# Nanobody mutations against Bifidobacterium moukalabense phosphoglycerate dehydrogenase

The target is phosphoglycerate dehydrogenase from Bifidobacterium moukalabense, and the sequence used may represent just one domain.

Target sequence: MNNVLSIAWKLEWLQVHGYVREINGEQTLSTKALSLISKVPVVRLRLAVAKGMLEEGNTFHIPEDMLRDMRRGIKELQAKYNTTSMIEILYAEATK

Its site combines helical residues, including Leu34, Leu67, Arg71, Ile74 and Met86, with strand segments at Glu26–Leu29 and Asn58–Ile62 and loop residues such as Thr84 and Ser85.

The binder is a 112-residue nanobody with three binding loops, CDR1 to CDR3.

Starting sequence: EVQLVESGGGLVQAGGSLRLSCVASGIDINRWFLAWYRQPPGNERDWVATILLGIKFYADSVKGRFTVSRDNAKNTLYLQMNSLEPEDTATYYCWDFSNDIWGQGTLVTVSS

Numbering runs sequentially along each chain, without an antibody scheme. Each round mutates the parent sequence, the best binder so far, and is compared with it. All structures and binding effects here come from computation, not measurement.

## Round 1: Gly54Asp

Gly54Asp, in CDR2, ranks worse than the starting sequence. Neither version settles into a reliable position on the target, so there are no contacts to explain the difference. Gly54 stays.

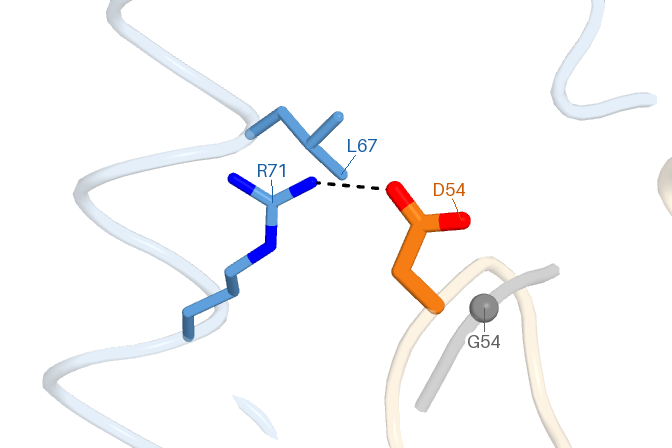
Gly54Asp with target Leu67 and Arg71, the old binder overlaid on the new pose; close-ups show old side chains in gray, new ones in orange and target residues in blue. Only one of the repeated predictions is pictured each time, with dashes for its possible hydrogen bonds; the text goes by what most predictions agree on, which may be fewer bonds.

## Round 2: Leu53Met

Leu53Met, in CDR2, is predicted to strengthen binding. The previously uncertain complex now has a defined arrangement, with the binder's Met53 against target Leu29, Met86 and Ile87. An unbranched, flexible side chain may fit this hydrophobic patch more easily than leucine does. The mutant becomes the parent sequence.

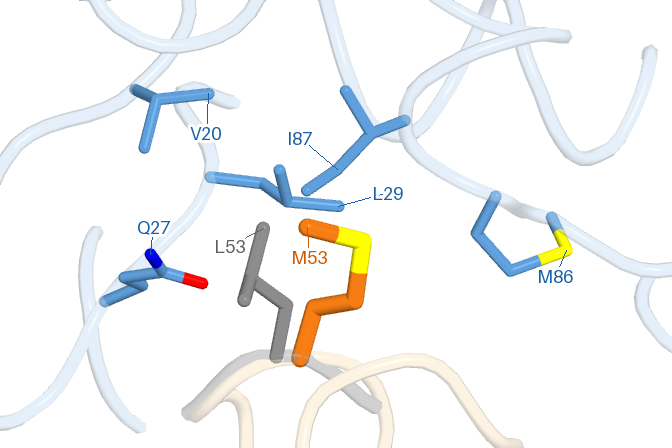
Leu53Met beside target Leu29, Met86 and Ile87.

## Round 3: Met53Tyr

Met53Tyr is a predicted loss. Methionine nestles among target Leu29, Met86 and Ile87, whereas the tyrosine variant cannot be placed reliably. A rigid ring with a polar tip may be too cumbersome here, and Met53 is kept.

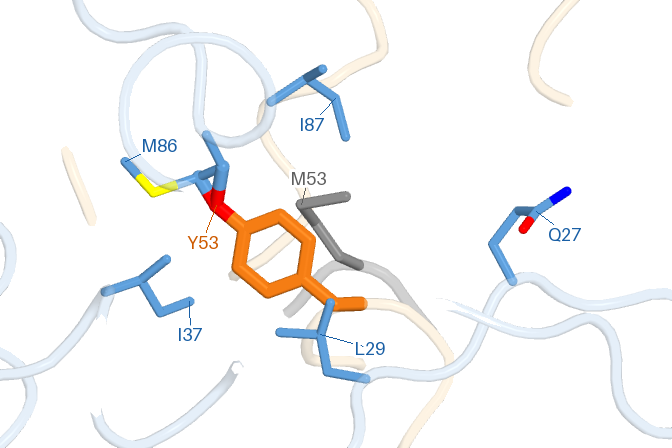
Met53Tyr with target Leu29, Ile37, Met86 and Ile87.

## Round 4: Leu52Val, Phe57Asp and Tyr58Gly

The CDR2 mutations Leu52Val, Phe57Asp and Tyr58Gly together rank worse, and the binding position becomes uncertain. In the parent sequence, Leu52 touches target Ile37, and Phe57 lies against target Leu34, Ile62 and Met70. The binder's Tyr58 meets target Thr59 and forms a backbone hydrogen bond with target Phe60. Each substitution removes nonpolar surface, so any could contribute. None is kept.

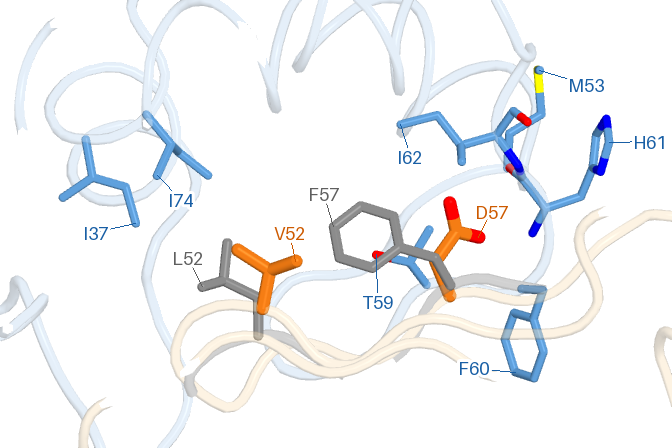
Phe57Asp and Leu52Val, overlaid on the parent pose, with target Ile37, Phe60, Ile62 and Ile74.

## Round 5: Phe33Ile, Phe57Lys and Tyr58Phe

Combining Phe33Ile in CDR1 with Phe57Lys and Tyr58Phe in CDR2 is predicted to weaken binding, and no dependable complex emerges. The set removes the ring that touches target Ile74, puts a charge where Phe57 meets hydrophobic target residues, and drops the hydroxyl beside target Thr59. The charge is a plausible culprit, though it is not tested alone. The parent sequence stands.

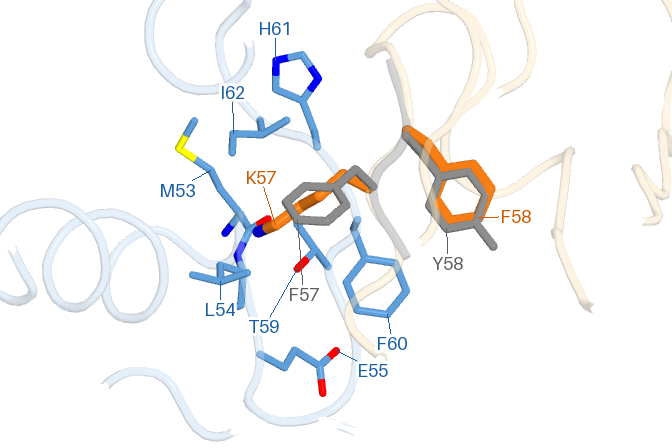
Phe57Lys and Tyr58Phe, overlaid on the parent pose, with target Thr59, Phe60, His61 and Ile62.

## Round 6: Thr50Trp, Gly54Thr and Ser98Tyr

Thr50Trp and Gly54Thr in CDR2, with Ser98Tyr in CDR3, are inferior by the score and leave the placement unresolved. In the parent sequence, Thr50 grazes target Leu67 and Arg71, Gly54 shares a backbone hydrogen bond with target Gln27, and Ser98 hydrogen-bonds to target Gln78 beside Thr84. All three residues grow, which suggests crowding without showing where. The set is dropped.

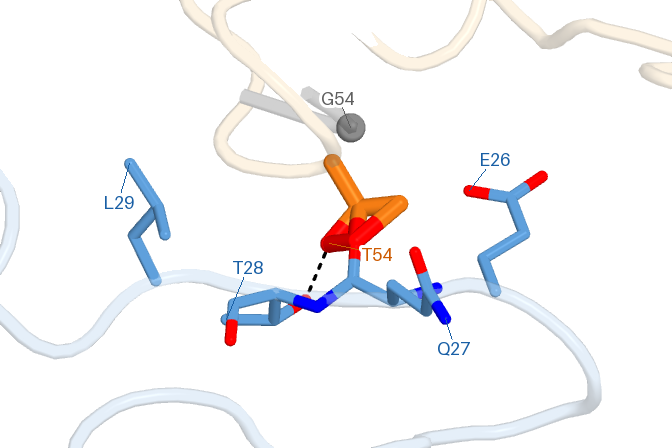
Gly54Thr beside target Glu26, Gln27, Thr28 and Leu29.

## Round 7: Asn30Val

With Asn30Val in CDR1, the nanobody is predicted to bind worse and has no trustworthy placement. Its Asn30 only brushes target Gln27, so lost contacts explain little. A β-branched residue might alter the loop's shape. Asn30 remains.

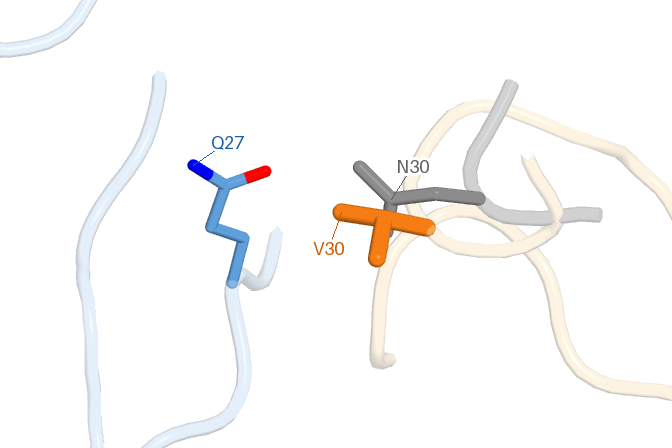
Asn30Val next to target Gln27.

## Round 8: Phe33Pro, Lys56Met and Asn99Asp

Phe33Pro, Lys56Met and Asn99Asp, one in each CDR, give a predicted loss and an ill-defined complex. Proline removes the ring against target Ile74 and constrains the backbone, while methionine cannot replace the salt bridge from Lys56 to target Glu26. The binder's Asn99 has only a glancing contact with target Thr84. The effects cannot be separated, and all three are discarded.

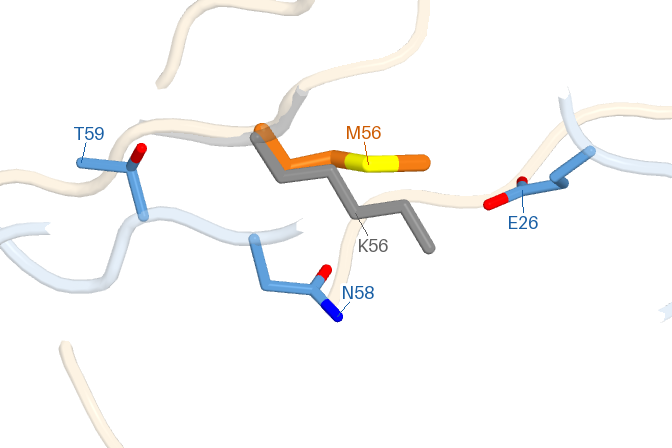
Lys56Met, overlaid on the parent pose, with target Glu26, Asn58 and Thr59.

## Round 9: Phe97Met

Phe97Met, in CDR3, ranks far better. The phenylalanine rests on target Arg71 and Lys75; methionine instead contacts Leu67 and Arg71, and its backbone hydrogen-bonds to that arginine. The binder's Phe33 also gains contact with target Arg71 and Met86, and its Thr50 sits more firmly on target Leu67, although its Asp60 loses target His61.

The slimmer side chain probably lets the nanobody seat more closely against the helix, benefiting neighboring residues too. This becomes the parent sequence.

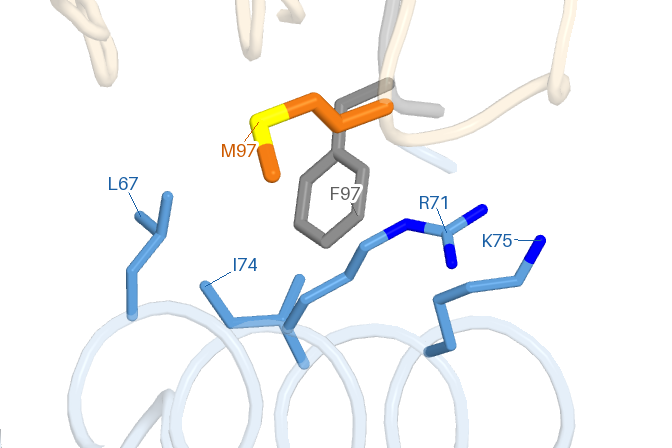
Phe97Met with target Leu67, Arg71, Ile74 and Lys75.

## Round 10: Met53Tyr

Met53Tyr, now on the Met97 background, is predicted to bind far worse. Methionine still occupies the patch of target Leu29, Met86 and Ile87, and tyrosine again leaves the complex undefined. A poor fit for the ring seems likely on both backgrounds, so Met53 stays.

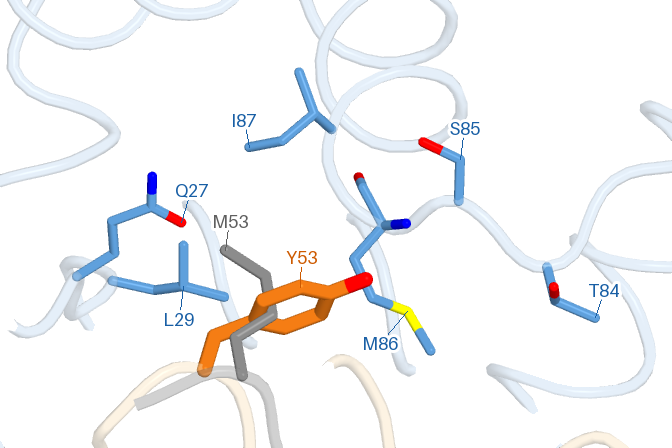
Met53Tyr, overlaid on the parent pose, with target Leu29, Met86 and Ile87.

## Round 11: Leu52Gly

Leu52Gly, in CDR2, brings a large predicted loss. The binder's Leu52 now lies against target Ile74 and Met86, while the glycine variant finds no reliable position. Removing the side chain probably leaves a hydrophobic gap and loosens the loop. Leu52 is retained.

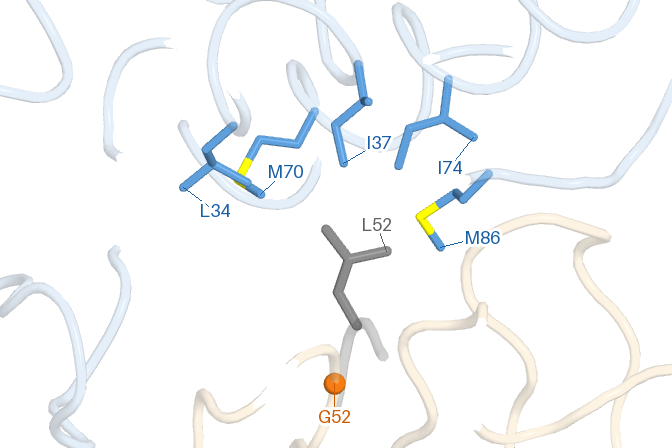
Leu52Gly with target Leu34, Ile37, Ile74 and Met86.

## Round 12: Phe33Tyr

Phe33Tyr, in CDR1, ranks far worse. Phenylalanine fits among target Arg71, Ile74 and Met86, but one added hydroxyl makes the whole placement doubtful. There may be neither room nor a hydrogen-bond partner for it. The parent sequence keeps Phe33.

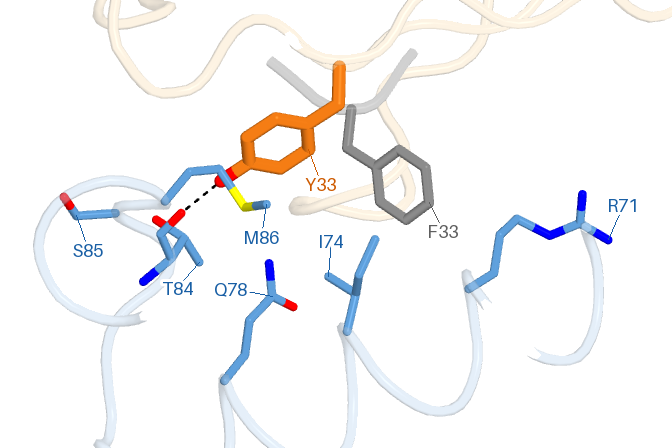
Phe33Tyr among target Arg71, Ile74, Gln78 and Met86.

## Round 13: Phe57Tyr

Phe57Tyr, in CDR2, is predicted to weaken binding greatly, with no credible arrangement of the two chains. The original ring contacts target Leu34, Phe60, Ile62 and Met70. These nonpolar side chains would offer a buried hydroxyl little in return for the water it gives up. Phe57 stays.

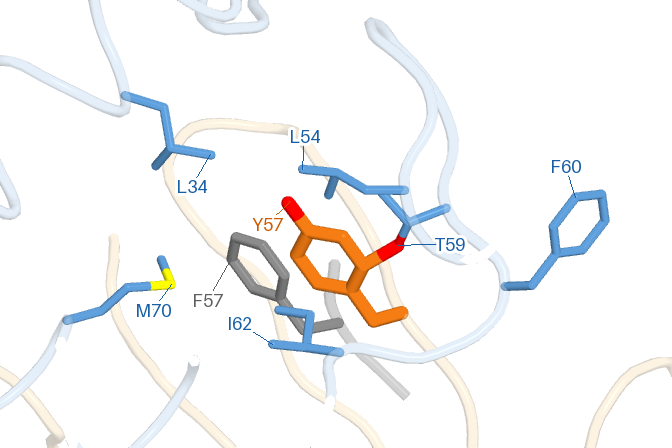
Phe57Tyr with target Leu34, Phe60, Ile62 and Met70.

## Round 14: Arg31Asn

Arg31Asn, in CDR1, ranks about the same. Arginine touches target Thr84 and Ser85 and hydrogen-bonds to Thr84; asparagine keeps Ser85 and bonds to the backbone of target Met86 instead. Meanwhile, the binder's Met53 loses target Ile87, and its Gly54 loses the bond to target Gln27. The changes appear to balance, suggesting some tolerance for polar residues here. The parent sequence is unchanged.

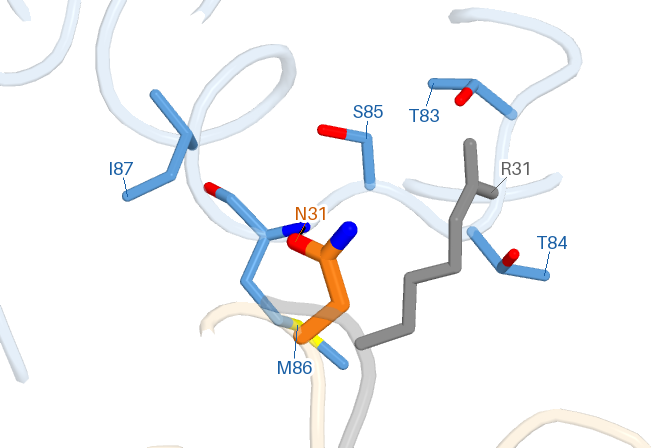
Arg31Asn beside target Thr84, Ser85 and Met86.

## Round 15: Ile55Phe

Ile55Phe, in CDR2, is far inferior by the score. Isoleucine contacts target Thr28, Leu29 and Phe60, whereas phenylalanine keeps Leu29 and trades the others for Leu34. The binder's Leu52 also picks up target Leu34, and its Arg31 no longer rests against target Thr84. The ring may sit awkwardly between the strand segments, though these modest shifts do not fully explain so large a drop. Ile55 remains.

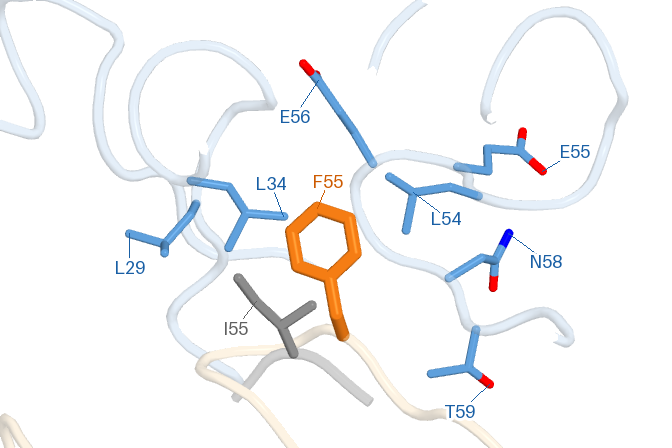
Ile55Phe with target Leu29, Leu34, Leu54 and Asn58.

## Round 16: Phe57Val

For Phe57Val the result is a large predicted loss, with the binding position unresolved. Valine is hydrophobic but probably too short to span target Leu34, Phe60, Ile62 and Met70 as the ring does. Together with the tyrosine result, this suggests that shape and polarity both matter. Phe57 is kept.

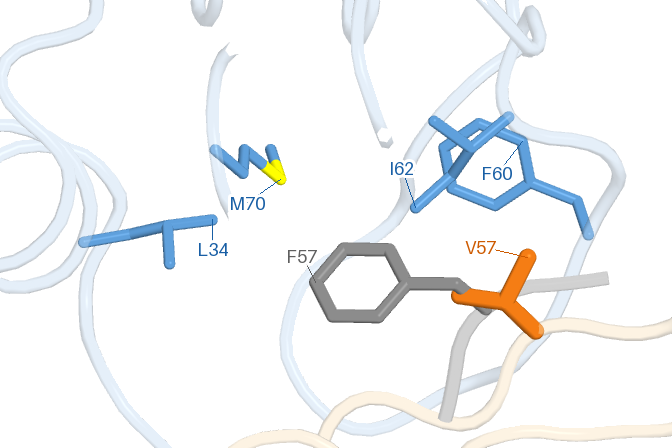
Phe57Val with target Leu34, Phe60, Ile62 and Met70.

## Round 17: Arg31His, Gly54Leu and Phe57Ile

Arg31His in CDR1, with Gly54Leu and Phe57Ile in CDR2, ranks far worse and yields no reliable complex. The set replaces the arginine bonded to target Thr84, the glycine paired with target Gln27 and the ring against target Phe60 and Ile62. Earlier single mutations cast suspicion on binder positions 54 and 57, but neither is isolated here. Nothing carries forward.

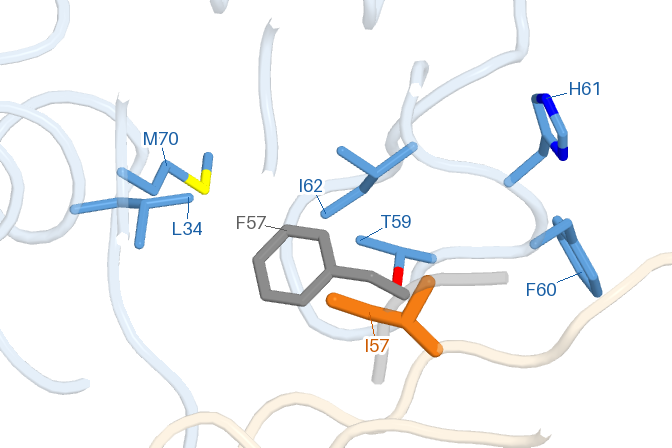
Phe57Ile with target Leu34, Phe60, Ile62 and Met70.

## Round 18: Asn30Asp, Arg31Lys and Ile55Leu

Asn30Asp and Arg31Lys in CDR1, with Ile55Leu in CDR2, are predicted to bind better. Binder position 30 gives up a backbone hydrogen bond with target Met86 and only grazes target Ile7, while Lys31 keeps target Ser85 but loses Thr84. The binder's Leu55 retains target Thr28 and Leu29 and exchanges Phe60 for Leu34 and Asn58. Target His61 regains its hydrogen bond with binder Asp60 and loses contact with binder Tyr58 and Lys63.

Leucine's different branching may suit the space between the strand segments, but no mutation can take sole credit. All three enter the parent sequence.

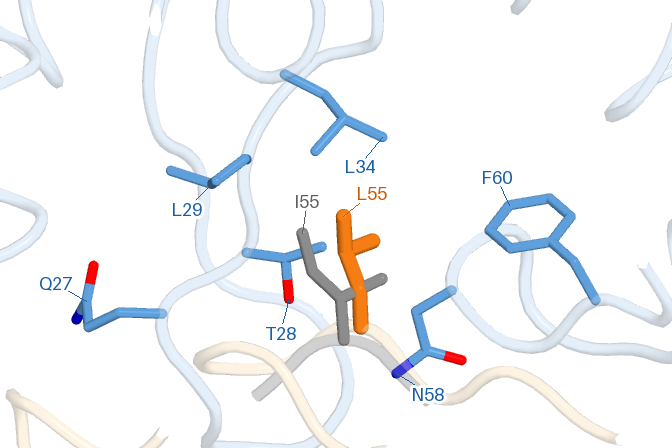
Ile55Leu with target Thr28, Leu29, Leu34, Asn58 and Phe60.

## Round 19: Ser98Leu

Ser98Leu, in CDR3, ranks worse. Serine touches target Thr84 and hydrogen-bonds to target Gln78 and, through its own backbone, to Lys75. Leucine makes neither bond, leaning on target Ile74, Gln78 and Met86.

Elsewhere, binder Phe33, Tyr37 and Tyr58 gain target Leu67, Glu64 and His61, respectively. However, binder Phe33 loses target Met86, Met53 loses target Ile87, and Asp60 loses its hydrogen bond to target His61. The added bulk seems to shift the interface without repaying the lost polar contacts. Ser98 stays.

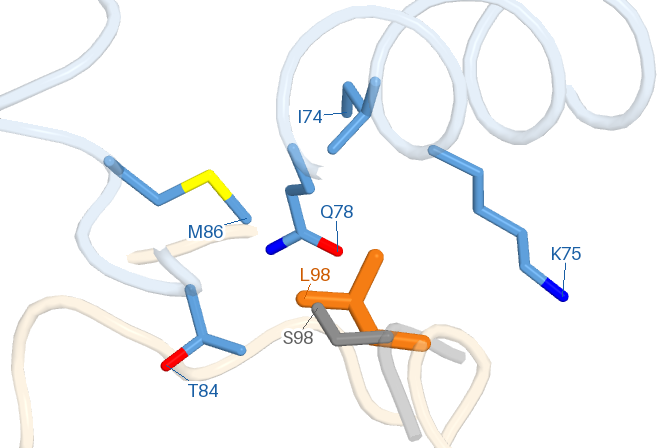
Ser98Leu with target Ile74, Lys75, Gln78, Thr84 and Met86.

## What this target wants from a binder

The best design comes from round 18. It carries Asn30Asp, Arg31Lys, Leu53Met, Ile55Leu and Phe97Met, ranks far better than the start, and has a confidently predicted interface.

Final sequence: EVQLVESGGGLVQAGGSLRLSCVASGIDIDKWFLAWYRQPPGNERDWVATILMGLKFYADSVKGRFTVSRDNAKNTLYLQMNSLEPEDTATYYCWDMSNDIWGQGTLVTVSS

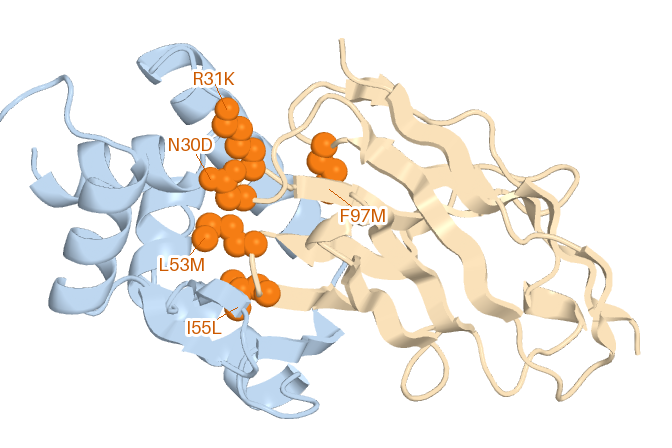
The final complex, with the target in pale blue, the binder in pale orange and side chains that differ from the start as orange spheres.

The predictions favor a closely fitted hydrophobic CDR2. That means Leu52 against target Ile74 and Met86, flexible Met53 against target Leu29, Met86 and Ile87, and Phe57 against target Phe60, Ile62 and Met70. Binder position 55 appears to prefer an aliphatic side chain to a ring. The loop also pairs with the target's backbone, through Gly54 to target Gln27 and through Lys56 and Tyr58 along target Asn58–Ile62.

Against the helices, the predictions favor an unsubstituted Phe33 ring, slender Met97 beside target Leu67 and Arg71, and small, polar Ser98 bonded to target Gln78. The binder's Trp47, Trp95 and Asp100 add contacts there, the last a salt bridge with target Arg71, but are never varied. Binder position 31 tolerates several polar residues.

The predictions argue against adding a hydroxyl to the binder's Phe33 or Phe57, shrinking its Leu52 or Phe57, placing the tested rings at 53 or 55, and restoring phenylalanine at 97. Every replacement tried for Gly54 ranks worse, though only aspartate is tested alone. Hydrophobicity by itself is not enough: this site appears to want side chains of the right shape, with the surrounding hydrogen bonds left within reach.